# Designing a nanobody against a Queuovirinae tail assembly chaperone

The target was the tail assembly chaperone of Queuovirinae, or possibly one domain of it: MEEFFTRQKACEGKKVPLYKPNGEPSEHWFKIRGVDSDQFKEAETAAKRKAIELAQIEDVKERAEAVRTTELACIAALVADWSFEQECTTDNVVNFLREAPQIADMVNRFAANRKSFFA

The starting nanobody, numbered sequentially along the chain shown, was: QVQLQESGGGLVQPGGSLRLSCAASGSFLGIFEMGWYRQAPGKQREQVATIIGFGVTIYADSVKGRFTISRDNAKNTVYLQMNSLKPEDTAVYYCNAFSPTGGGGYSESWGQGTQVTVSS

Modelled complex:
Amino acid sequence: MEEFFTRQKACEGKKVPLYKPNGEPSEHWFKIRGVDSDQFKEAETAAKRKAIELAQIEDVKERAEAVRTTELACIAALVADWSFEQECTTDNVVNFLREAPQIADMVNRFAANRKSFFA
Amino acid sequence: QVQLQESGGGLVQPGGSLRLSCAASGSFLGIFEMGWYRQAPGKQREQVATIIGFGVTIYADSVKGRFTISRDNAKNTVYLQMNSLKPEDTAVYYCNAFSPTGGGGYSESWGQGTQVTVSS
């Protein structure tokens, strides 16, 4: 039975190396949870509720900025740990991903691939 | 740069239906908001329907209950299902999208438009 269970493997997460923007490897890594993780499911639920509130913002620029921040917070829930000296908090991860959107994209793609969490 | 291509426009009788598609391509780091606007001759471009993250939608009052916006995230494509079409819906329909840039900013992109004509 357990060979079909994706939830626990998604919660454990997997270390994934980070690459520099020029494509060169780095010594840094993220520990990335899968989309079936409890942490991501909770964050996704919270983000949906927030987006309903944000839809009432009339200013398109203000709404777009708030929607992006909400998306980044949801992606940050997939980051269980990292190699940087700073504490791996939601706020610190959101700030990093805002400046490194290519890594946010990589986190999403890795987390959505359930196969990556099975040896 | 996000490039947007609309399709699905055409001529339809009142009460008919059309489904518009807008596909995003090019070099970009994702899209966090997509929507449809329309412009009739001699009028300002107006918002029709927008889908923001997490499946939340916004509609103009004039199309509520008749139009449905949806998005296929895997294809970066947004759809506008238009039912119970009226002559007042005649316009060029434009797709737009918002994509993040480096430094925390974003860019807004527009398609070239697709003509929808509702006429007897």

All structures were modelled, and every statement about binding is a prediction drawn from them, not a measurement.

## The three CDR loops

The first variant combined L to Y at position 29 in CDR1 with F to V at position 54 in CDR2, and computed binding fell sharply. In the parent, L29 had rested against target P101 and Q102, while F54 lay on a helical patch formed by target A47, K48, A51, T70, E71 and C74. The variant could not be placed reliably, so its contacts were unknown. Valine may have been too small to replace the ring, but the effects of the two substitutions could not be separated.

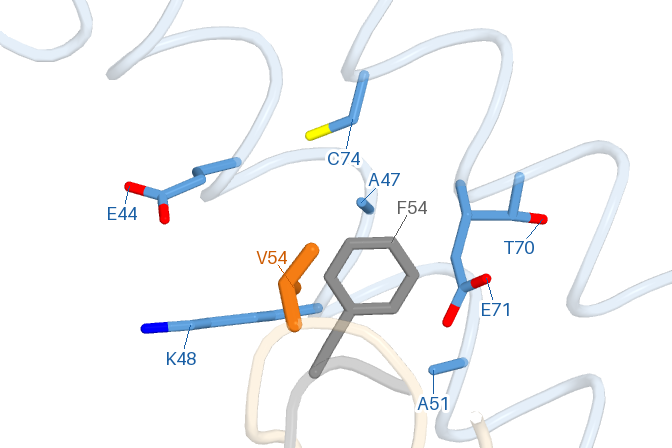
F to V at position 54, with the old side chain in gray, the new one in orange, and target residues including A47, K48, A51, T70 and E71 in blue. Each close-up shows one of several predicted models, with close polar atoms joined by dashes; only those that persist from model to model count as bonds in the text.

P to R at position 100, in CDR3, made the nanobody more likely to bind, by the model, and this variant became the parent. Like the proline, the arginine lay against target R68, although it brought two positive charges close together. Elsewhere, binder L29, F32 and I52 lost their contacts with target P101, R68 and A51, respectively. These contacts did not explain the gain.

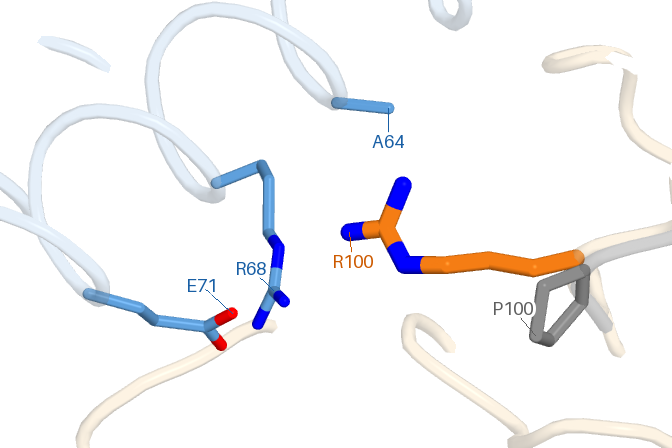
P to R at position 100 near target A64, R68 and E71, with the old binder laid onto the new pose.

With I to G at position 52, in CDR2, the modelled interface deteriorated severely. The isoleucine had touched target A55, whereas the glycine made no lasting contact, and the binder shifted. The substitution removed a hydrophobic support and may also have loosened the loop.

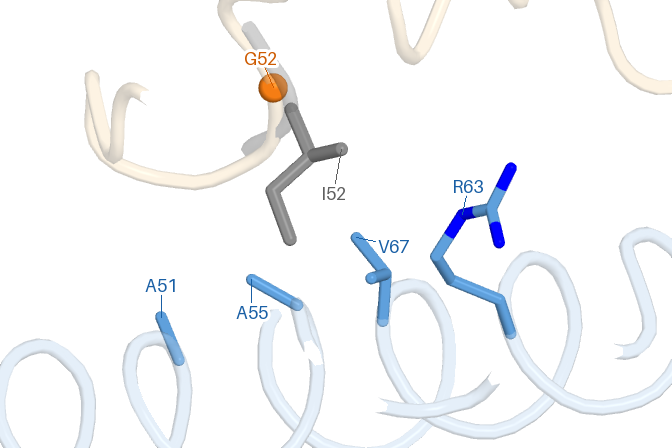
I to G at position 52, with target A51, A55, R63 and V67.

Pairing F to L at position 54 with G to T at position 105 lowered computed binding. The leucine kept the ring's contacts with target A51, T70 and E71, but exchanged A47 for V67. Position 105, in CDR3, had no stable contact before or after. That pointed toward the loss of the ring, although this variant alone could not establish it.

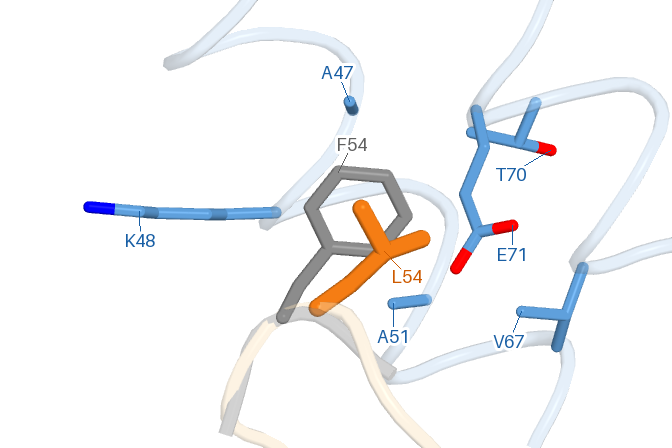
F to L at position 54, with target A47, A51, V67, T70 and E71.

A CDR3 variant carrying F to W at position 98 and R to V at position 100 was less likely to bind, by the model. F98 had touched target V60, and the larger tryptophan also reached K61 and A64. The valine stayed against target R68, removed the pairing of like charges and reached target P101. These changes looked favorable on paper and offered no clear reason for the decline.

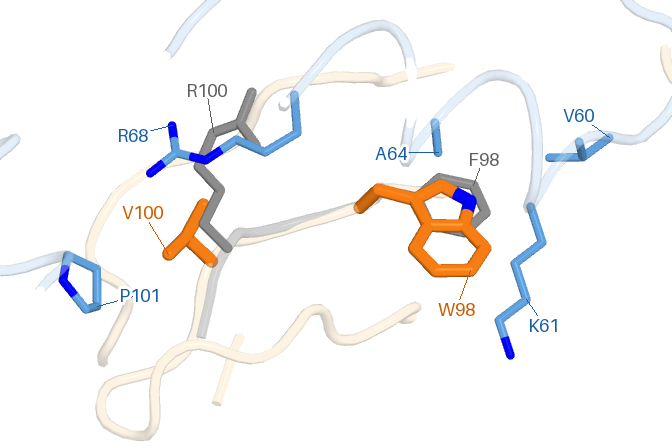
F to W at position 98 and R to V at position 100 near target V60, K61, A64, R68 and P101, with the old binder laid onto the new pose.

## CDR2 against the target helices

G to V at position 53 sent computed binding steeply down. The glycine had only grazed target A51 and V67. The valine pressed against target V67 and E71, and binder F32 also reached V67, but neighboring F54 lost target T70. A side chain here may have disturbed the seating of that ring, since glycine permits close approaches and backbone angles that are difficult for other residues.

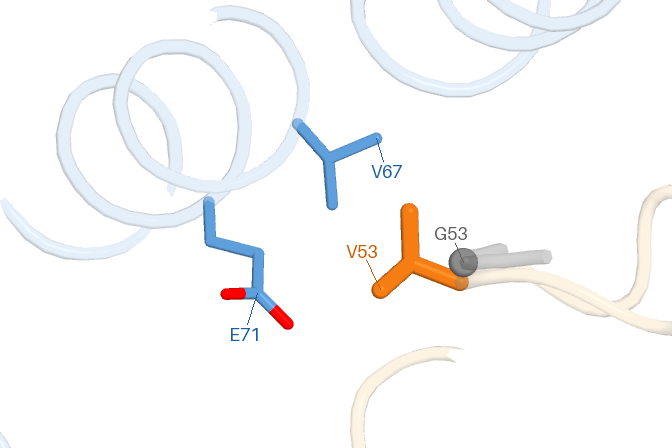
G to V at position 53, with target V67 and E71.

After I to L at position 52, the nanobody was much less likely to bind, by the model. Both residues touched target A55, so the contacts did not account for the difference. Isoleucine branches nearer the backbone than leucine does, and the result suggested that shape mattered here as well as hydrophobicity.

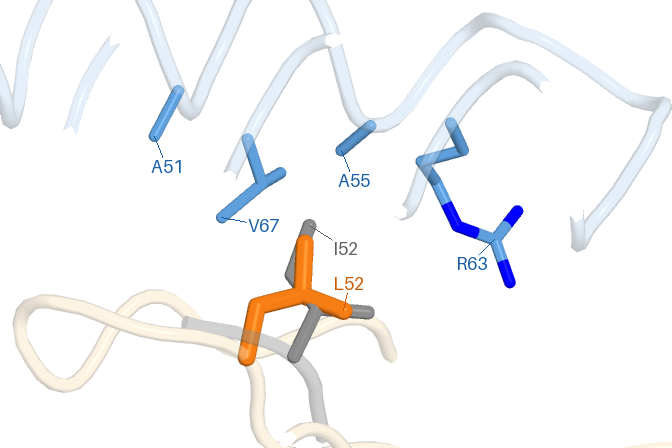
I to L at position 52, with target A51, A55, R63 and V67.

When F to L at position 54 was made alone, the modelled interface deteriorated. Once again the leucine retained target A51, T70 and E71 and traded A47 for V67. This substitution was therefore unfavorable even without a threonine at position 105. A broad, flat ring probably covered the target's alanines and the nonpolar parts of their neighbors better than a smaller, branched side chain.

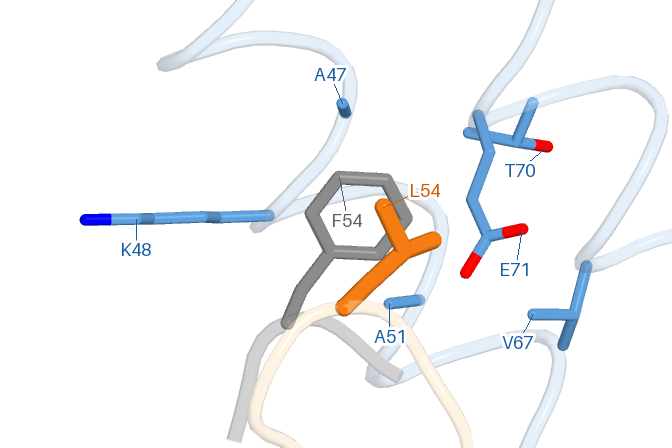
F to L at position 54, shown among target A47, K48, A51, V67, T70 and E71.

I to M at position 52 brought computed binding down. The methionine kept target A55 and extended to A51 and R63. It cost less than glycine or leucine had, perhaps because a flexible hydrophobic chain could partly adapt to a space suited to isoleucine. Its wider reach still did not match the original residue.

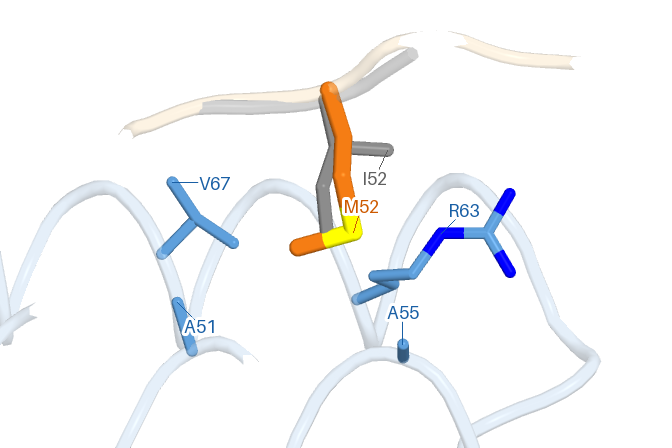
I to M at position 52, with target A51, A55, R63 and V67.

## Around target K61, R63 and E65

Y to E at position 106, in CDR3, left computed binding essentially unchanged, and the parent was retained. The tyrosine had lain against target K61, while the glutamate only brushed it. Despite the opposite charges, no salt bridge appeared. Either the tyrosine contributed little, or a loose attraction to the lysine made up for the lost packing.

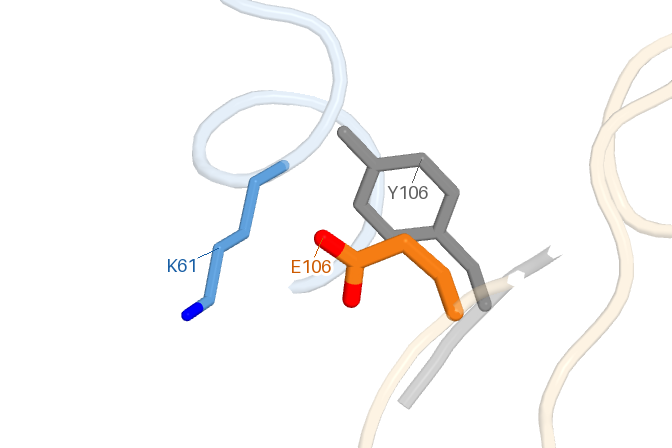
Y to E at position 106, with target K61.

E to Y at position 33, in CDR1, caused a large deterioration in the modelled interface. The glutamate had formed a salt bridge with target R63. The tyrosine hydrogen bonded to R63 and lay against both it and target A55, and the binder moved. Binder F32 left target A64 for L54 and V67. In CDR2, I52 gained target A51 as F54 lost it, and I58 lost target A55. A neutral hydrogen bond was apparently a poor replacement for the charge pair, and the bulky ring may have forced the rearrangement.

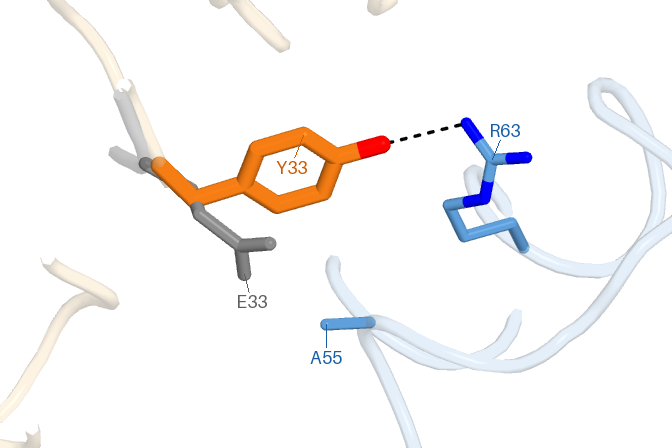
E to Y at position 33 near target A55 and R63, with the old binder laid onto the new pose.

With G to K at position 104, in CDR3, the nanobody was about as likely to bind as its parent, by the model. The glycine had been in marginal contact with target E65, and the lysine found no steady partner. The added charge probably faced solvent, and it was not carried forward.

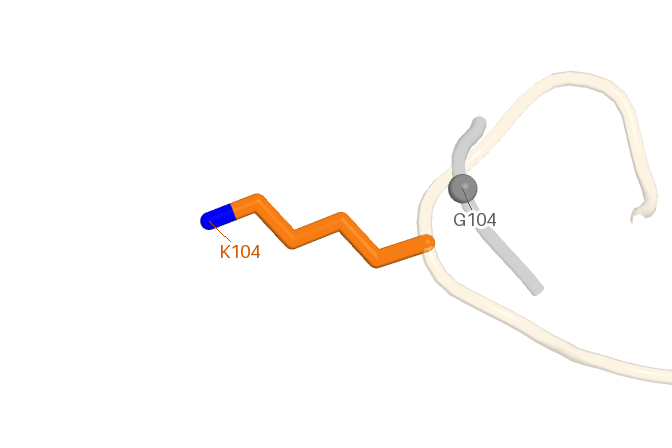
G to K at position 104, with no target residue close enough to be drawn.

## The CDR2 turn

G to L at position 53 reduced computed binding. Where the glycine had skimmed target A51 and V67, the leucine lay against V67, T70 and E71. The binder shifted, so that its F32 reached target V67 and R68 and its framework Q47 hydrogen bonded to target R63. Meanwhile, binder I52 lost target A55, and F54 lost target A51 and T70. As with valine, new contacts seemed to come at the expense of F54. The penalty was smaller than valine's, so size alone was not the explanation.

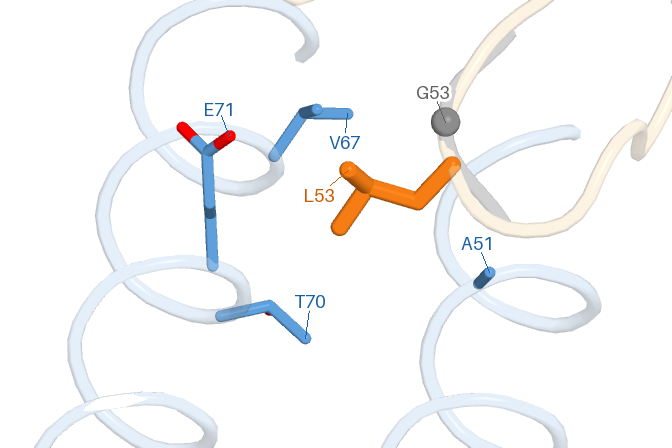
G to L at position 53, with target A51, V67, T70 and E71.

G to D at position 55 improved the modelled interface, and the variant became the new parent. The glycine had made no stable contact, whereas the aspartate lightly touched target K48. In CDR3, R100 gained a hydrogen bond to the backbone of target A64. Attraction between the aspartate and the lysine may have helped, although they formed no salt bridge.

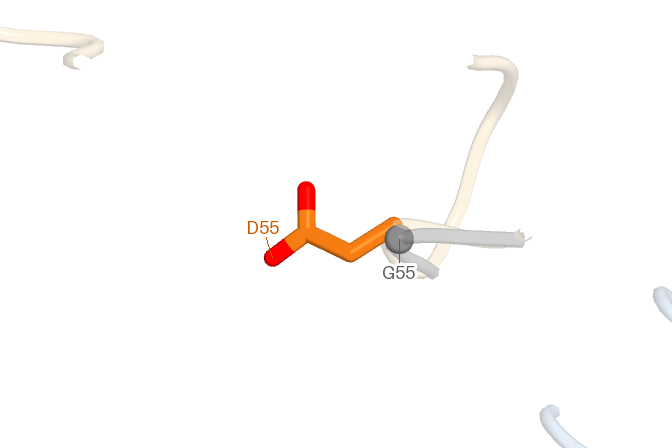
G to D at position 55, with no target residue close enough to be drawn.

On this parent, F to L at position 54 made binding less likely, by the model. This time the leucine held target A47, A51, T70 and E71 but lost the ring's contact with K48. The preference for phenylalanine thus persisted in a different background, consistent with leucine being unable to span the same patch.

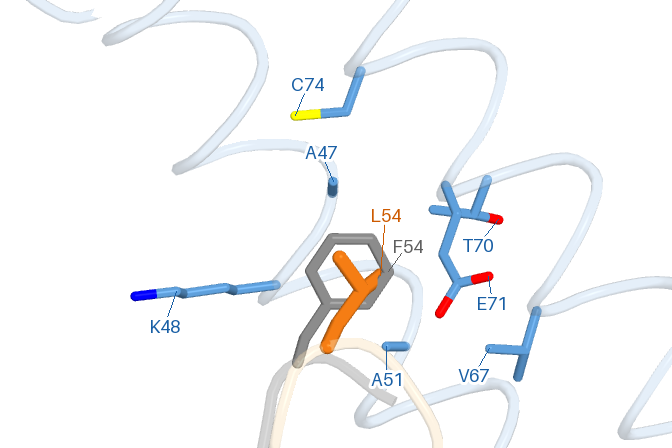
F to L at position 54, with target residues including A47, K48, A51, T70, E71 and C74.

## Around target V60 and A64

F to G at position 32 together with F to V at position 98 raised computed binding, and both substitutions were kept. In CDR1, F32 had touched target V60 and A64, while the glycine had no lasting contact. In CDR3, the valine preserved the contact that F98 had made with target V60. Binder E33 now packed against target R63 and Y106 reached target E65, although R100 lost its hydrogen bond to target A64. Removing bulk may have let neighboring residues settle closer, but neither substitution could be credited alone.

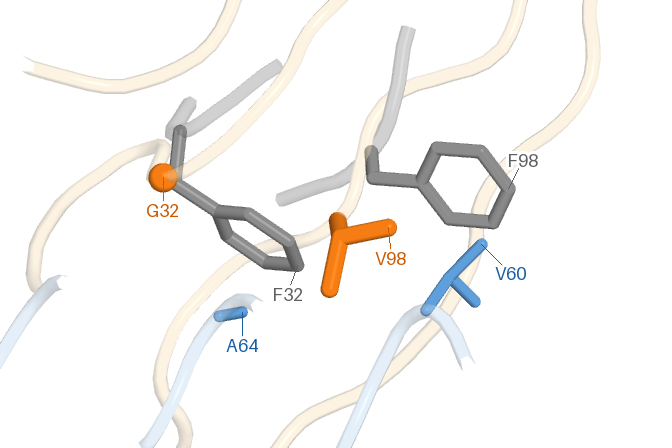
F to G at position 32 and F to V at position 98, with target V60 and A64.

## The whole interface

That variant was the best design overall. It carried F to G at position 32, G to D at position 55, F to V at position 98 and P to R at position 100. By the model, it was far more likely to bind than the starting nanobody, and its interface was predicted with confidence.

Its sequence was: QVQLQESGGGLVQPGGSLRLSCAASGSFLGIGEMGWYRQAPGKQREQVATIIGFDVTIYADSVKGRFTISRDNAKNTVYLQMNSLKPEDTAVYYCNAVSRTGGGGYSESWGQGTQVTVSS

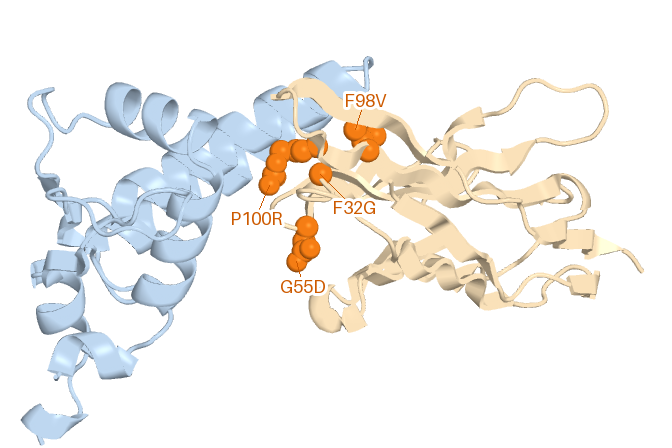
The final complex, with the target in pale blue, the binder in pale orange and the side chains that differ from the start as orange spheres.

The predictions favored a closely fitted CDR2 on the target helices. Binder position 54 did best with phenylalanine, whose ring covered target A47, K48, A51, T70, E71 and C74. Position 52 preferred isoleucine against target A55, and position 53 preferred glycine. Binder V56 and I58 extended this hydrophobic surface but were never varied. Acidic side chains were favored at position 33, in a salt bridge with target R63, and at position 55, near target K48.

In CDR3, arginine was preferred to proline at position 100 despite the nearby target R68, and valine at position 98 was favored in combination with glycine at position 32 of CDR1. Positions 104 and 106 tolerated the charges tried there without benefit. The predictions argued against shrinking binder F54, reshaping binder I52, adding a bulky side chain at position 53 or exchanging the E33 charge for a neutral ring, even when the replacement touched more of the target.